Client: The target is A-type ATP synthase subunit F from Candidatus Bathyarchaeota.

Target sequence: MGKIAIIAEEDLAGFFRVAGLRNAYGVKNAKEAEELLWKLIDRADISVIAITEGLAKDMMDAVREASQRLTPTVITIPGREGPLPEMAAPIMELVKRTVGMEIKL

Starting minibinder: MSKKEALKALAKIVEAGGSADEVIKVLEKGDDEQTEEVLAILKAAKDSGFSDESILPYVKLAIVFLKQ

Co-folded model of the target and the binder:
Amino acid sequence: MGKIAIIAEEDLAGFFRVAGLRNAYGVKNAKEAEELLWKLIDRADISVIAITEGLAKDMMDAVREASQRLTPTVITIPGREGPLPEMAAPIMELVKRTVGMEIKL
Amino acid sequence: MSKKEALKALAKIVEAGGSADEVIKVLEKGDDEQTEEVLAILKAAKDSGFSDESILPYVKLAIVFLKQ
Repeated sequence: MGKIAIIAEEDLAGFFRVAGLRNAYGVKNAKEAEELLWKLIDRADISVIAITEGLAKDMMDAVREASQRLTPTVITIPGREGPLPEMAAPIMELVKRTVGMEIKL
Repeated sequence: MSKKEALKALAKIVEAGGSADEVIKVLEKGDDEQTEEVLAILKAAKDSGFSDESILPYVKLAIVFLKQ
């Protein structure tokens, strides 16, 4: 039974914390986000780490390295800028991999 | 609603280009701690002013987390 950790810009992380999310972490830049990623990756109680795209775009080597592990799953999510074109993830590929092709037509 | 049923419903919403409200309604039918945590994240994003275009990628977070 793992938890979700969110690494985000300080204002967005603050908003998540006010909404009740205990594992929302605010950082000022990609360097801080990368340092935090490596601390969170070793926590046995975290199964998903989500990083906002504004931070992740400047730390993709670390994201790729962390993603080589079976757990936790590392993903990116839009921040306040909205989805970044260079970070667009194929959501449908994730859906296919996670839930399979269960749709009958 | 089981996690498997929720995951299927979420996948259909993503495929159809649905709204954040549709995603939230699916997750509200869940009654476990994992579903509640994901729902809180999505509601927080919506309440902070995120558009559906920005919220829908958060469904990948829900899918990954609930699959576990």

Consultant: Every complex here is modeled, and every binding outcome is a prediction drawn from those models, not a measurement.

Client: What does E36K+S48I do to the binder?

Consultant: Glu36 has no stable target contact, while Ser48, also on helix 3, rests against target Phe15. The design ranks higher than the start and becomes the baseline. Ile48 reaches both target Phe15 and Phe16, and Lys36 stays clear. A nonpolar side chain probably suits those rings, though the mutations' effects aren't separated.

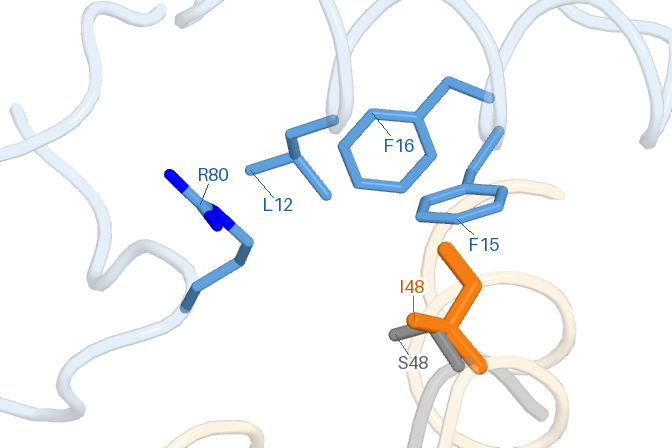
S48I near target Phe15 and Phe16, with the old side chain gray, the new one orange and target residues blue. The close-ups each come from a single predicted structure, whose polar contacts are dashed; a bond that most other predictions lack is treated as absent in the text.

Client: What about A11T+I41L?

Consultant: Ala11 on helix 1 touches target Leu105; Ile41 on helix 3 meets target Ile4, Ile6 and Leu21. The ranking hardly moves, so the baseline stays. The binder shifts, Thr11 disengages, and Leu41 trades target Ile4 and Ile6 for Phe16, perhaps an even hydrophobic exchange.

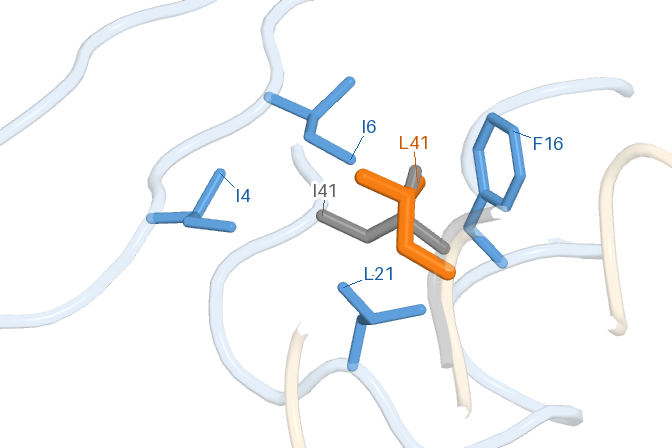
I41L among target Ile4, Ile6, Phe16 and Leu21.

Client: And A11D+F65R?

Consultant: Ala11 contacts target Leu105, and Phe65 on helix 4 covers target Ile4 and Val48. This ranks far lower and is dropped. In a shifted pose, Asp11 grazes target Met101, while Arg65 hydrogen-bonds to the target Gly2 backbone but loses Val48. Either charge may be costly beside nonpolar surface.

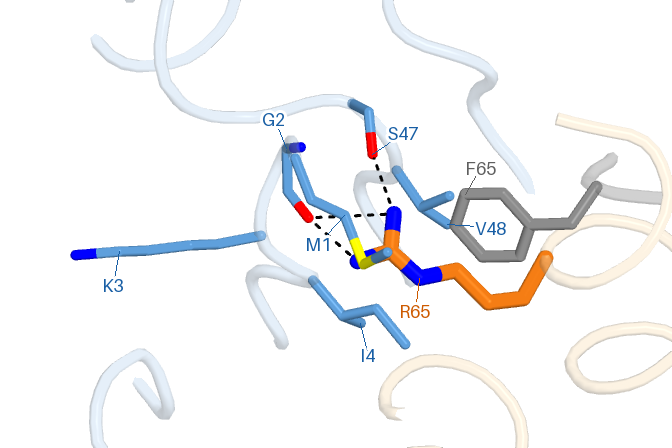
F65R near target Gly2, Ile4 and Val48.

Client: How does K8R+F50L fare?

Consultant: Lys8 on helix 1 brushes target Val99 and Leu105; loop residue Phe50 lies against target Leu12, Gly79 and Arg80. It ranks lower, leaving the baseline unchanged. Arg8 has no lasting partner, Leu50 keeps only target Arg80, and binder Lys60 loses its hydrogen bonds to target Thr76. Leucine may be too small to replace the ring.

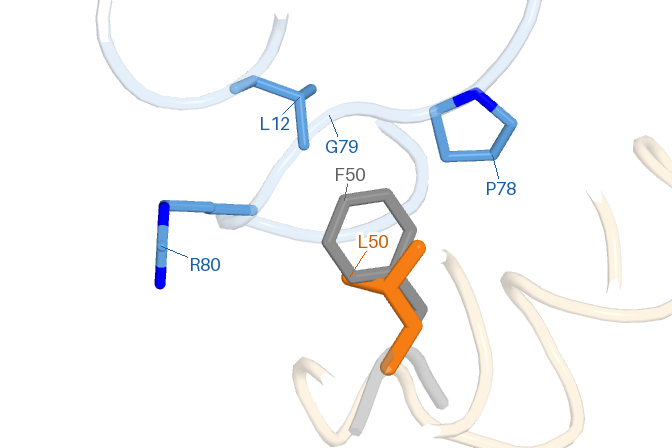
F50L beside target Leu12, Gly79 and Arg80.

Client: What happens with E33L?

Consultant: Glu33 on helix 3 touches target Met1. The design ranks level with the baseline and isn't kept. Leu33 makes no stable contact, suggesting that the original one contributes little.

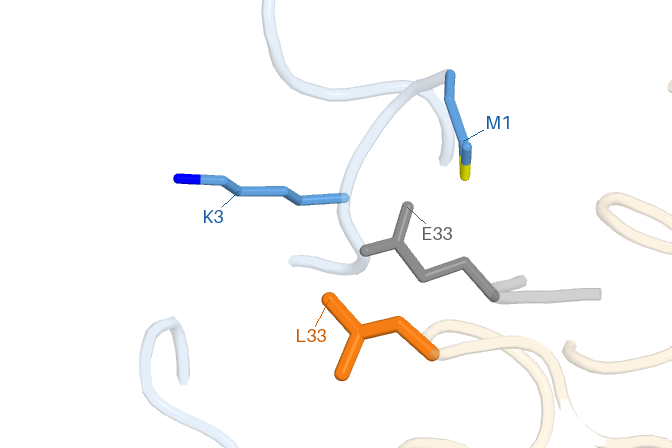
E33L near target Met1 and Lys3.

Client: And K4Q+E37F?

Consultant: Lys4 on helix 1 has no regular partner. Glu37 on helix 3 meets target Lys3 and Ile4, hydrogen-bonding to the latter's backbone. The pair ranks far lower and is discarded. The binder can't be placed reliably, so its contacts are unknown; losing Glu37's polar interactions is a plausible cause.

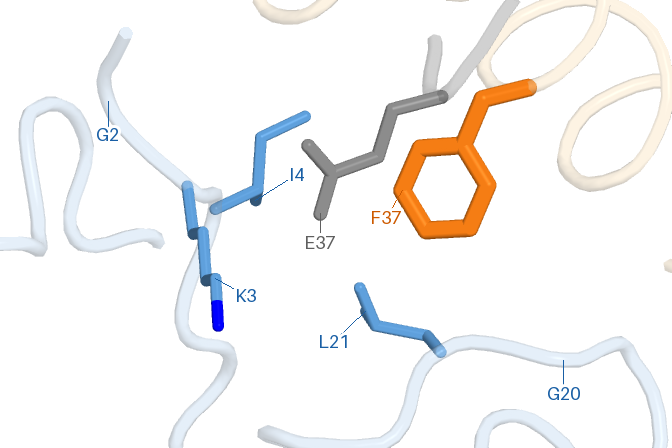
The E37F site near target Lys3, Ile4 and Leu21.

Client: What about E15W+K67Q?

Consultant: Glu15 on helix 1 contacts target Met92, and Lys67 on helix 4 contacts target Thr98. The rank is about the same, and the baseline stands. Trp15 finds target Val95 and Val99, while Gln67 only skims target Thr98 and Met101. Gains and losses may cancel.

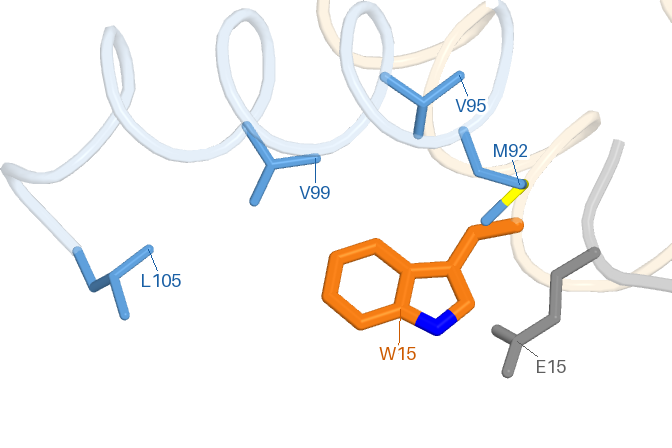
E15W near target Met92, Val95 and Val99.

Client: How about A44V+K60M?

Consultant: Ala44 on helix 3 touches target Phe16. Lys60 on helix 4 hydrogen-bonds to target Thr76 and lies along Ile91 and Leu94. This design ranks higher and is the new baseline. The binder repositions: Val44 spans target Phe15 and Phe16, Met60 meets target Ile91 and Val95, and binder Gln34 gains a hydrogen bond to the target Gly2 backbone. Better hydrophobic fit may outweigh the lost Thr76 bonds, but neither mutation is isolated.

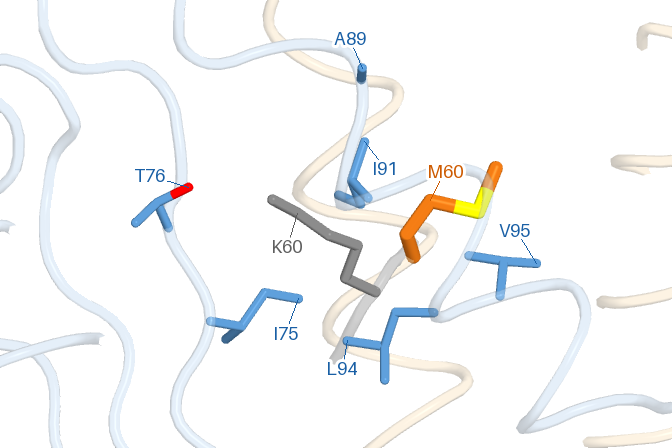
K60M near target Thr76, Ile91, Leu94 and Val95.

Client: And E15D+L61M?

Consultant: Glu15 now grazes target Ile103; Leu61 on helix 4 sits against target Ala50 and Ile75. Together the mutations rank higher, and both carry forward. Asp15 stays peripheral, while Met61 bridges target Ile4 and Ile75. Flexible methionine may fit these nonpolar strand residues better, though Asp15 could contribute.

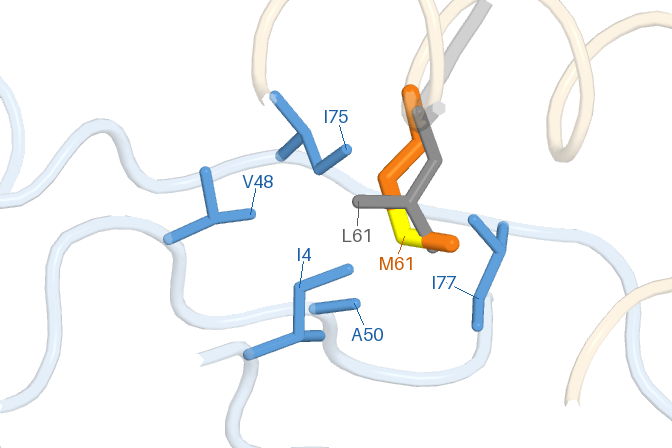
L61M among target Ile4, Ala50 and Ile75.

Client: What does E33G+Q34F do?

Consultant: Glu33 brushes target Met1. Its helix 3 neighbor Gln34 contacts Met1 too and hydrogen-bonds to the target Gly2 backbone. The result ranks far lower and is set aside. No dependable pose emerges. Phenylalanine's side chain cannot make that bond, and glycine may loosen the helix.

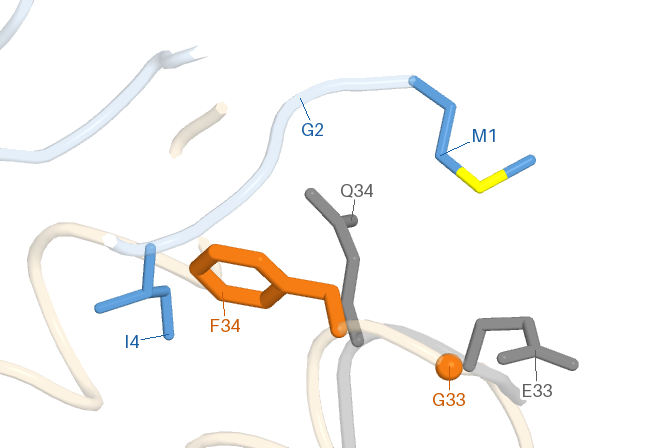
The E33G+Q34F sites near target Met1, Gly2 and Ile4.

Client: And Q34N+Q68N?

Consultant: Gln34 holds target Met1 and Gly2; Gln68, at the binder's end, lightly contacts target Ser47, Val48 and Thr73. This ranks far lower, so the baseline remains. Both asparagines make only glancing contacts, and the Gly2 bond disappears. Being one carbon shorter, they may lack the reach.

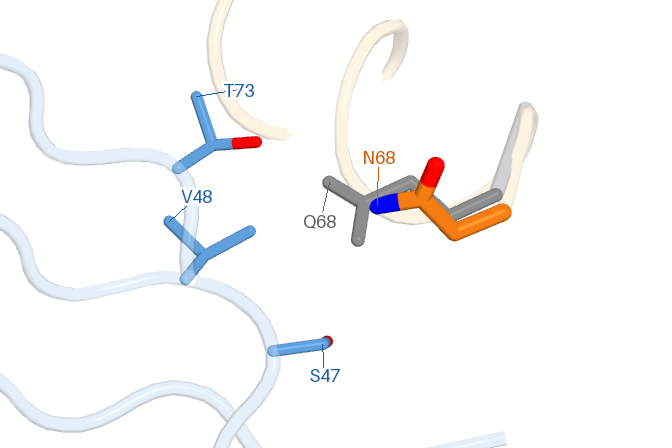
Q68N near target Ser47, Val48 and Thr73.

Client: What about V38A+A62L?

Consultant: Val38 on helix 3 skims target Ile4; Ala62 on helix 4 has no persistent target contact. The design ranks lower and isn't adopted. Ala38 disengages, Leu62 just reaches target Ile4, and binder Glu37 loses its hold on target Lys3 and Ile4. Altered packing between the helices may displace it.

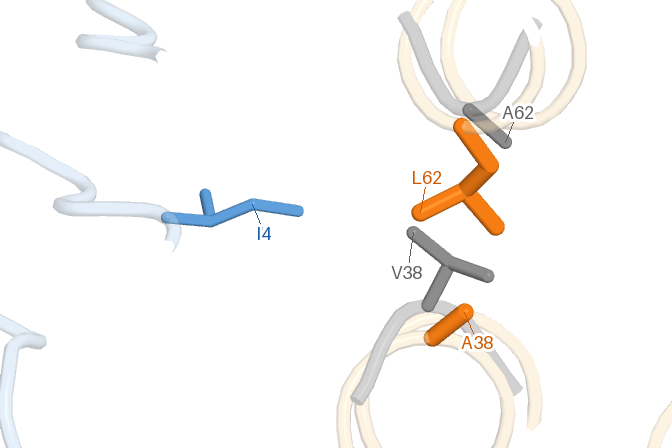
V38A+A62L beside target Ile4.

Client: How does A11V do?

Consultant: Ala11 now rests against target Met101. Valine ranks higher and joins the baseline. It has no stable target contact, so the contacts don't explain the gain.

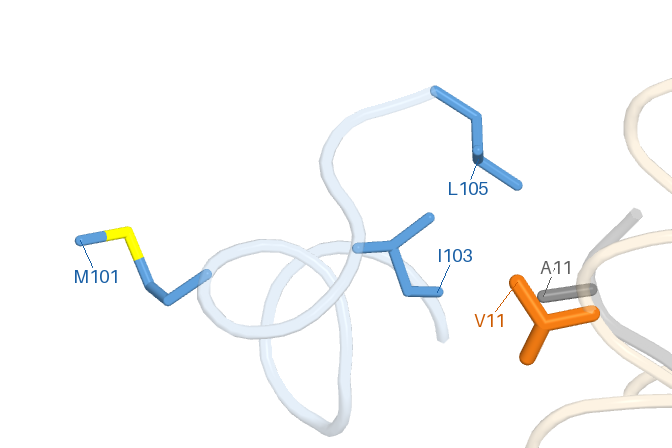
A11V near target Met101, Ile103 and Leu105.

Client: What does Q34N+Q68N do on this baseline?

Consultant: Gln34 still bonds to target Gly2, and Gln68 now hydrogen-bonds to target Ser47 and Thr73. Again the pair ranks far lower and is dropped. All those bonds vanish, consistent with the shorter amides falling out of range.

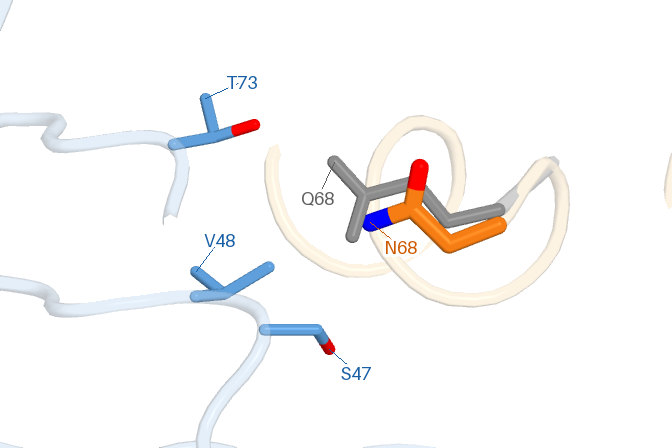
Q68N beside target Ser47, Val48 and Thr73.

Client: And E37Y?

Consultant: Glu37 lies against target Lys3 and Ile4, bonding to the Ile4 backbone. Tyrosine ranks lower, so glutamate stays. Tyr37 retains those contacts and adds target Leu21, but binder Gln34 loses its bond to target Gly2, and binder Ile41 loses target Ile6. A ring here may disturb its neighbors, or the negative charge near target Lys3 may matter. Either would also fit the E37F design.

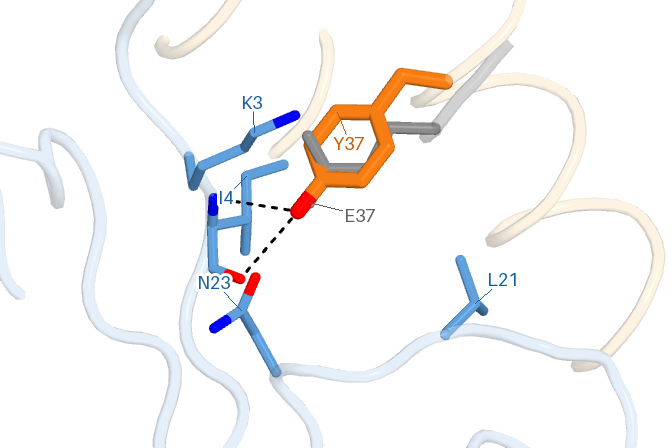
E37Y near target Lys3, Ile4 and Leu21.

Client: What about Q34N alone?

Consultant: Gln34 contacts target Met1 and bonds to the Gly2 backbone. The design ranks far lower and isn't kept. Asn34 merely brushes both, suggesting that the bond needs glutamine's length. This mutation could account for the paired designs' drops, leaving the effect of Q68N unresolved.

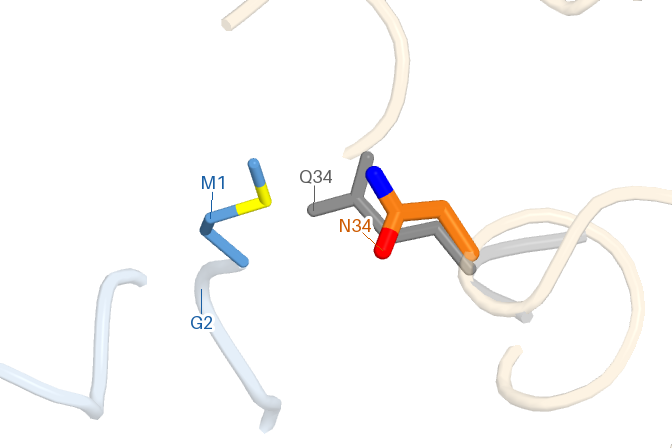
Q34N beside target Met1 and Gly2.

Client: Which design is best overall?

Consultant: The one carrying A11V+E15D+E36K+A44V+S48I+K60M+L61M. It ranks far higher than the start, with a confidently predicted interface.

Final sequence: MSKKEALKALVKIVDAGGSADEVIKVLEKGDDEQTKEVLAILKVAKDIGFSDESILPYVMMAIVFLKQ

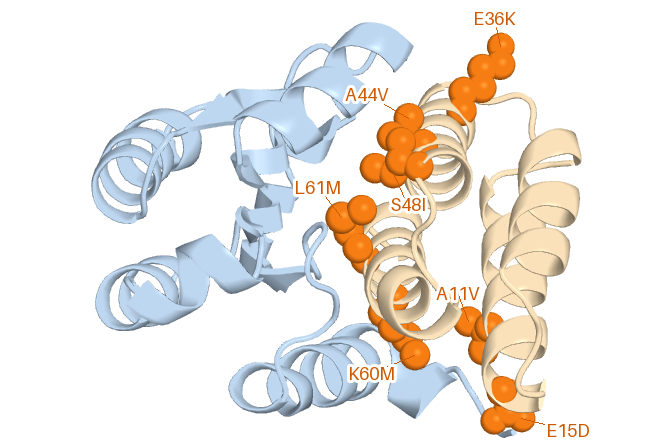
The final complex, with the target pale blue, the binder pale orange and side chains that differ from the start as orange spheres.

Client: What does this target want from a binder?

Consultant: The predictions favor a hydrophobic face on helices 3 and 4, edged by polar anchors. Branched Val44 and Ile48 cover the target's Phe15 and Phe16 patch, with Ile41 alongside. Flexible Met60 meets target Ile91, Met92 and Val95, and Met61 meets target Ile4 and Ile75. The gains at 44, 48, 60 and 61 all come from paired mutations, so individual credit is uncertain. Valine at 11 helps by itself, for unclear reasons.

The predictions also favor keeping aromatic Phe50 against target Leu12, Gly79 and Arg80, and Phe65 against target Ile4 and Val48. Binder Pro57 and Tyr58 engage target Pro78 but are never varied. The clearest polar preference is glutamine at 34, reaching the target Gly2 backbone, followed by glutamate at 37 beside target Lys3 and Ile4.

Avoid shortening Gln34 or putting an aromatic ring at 37. On the weaker evidence of paired mutations, also avoid charge at 11 and 65, a smaller side chain at 50, and shrinking 38 while enlarging 62.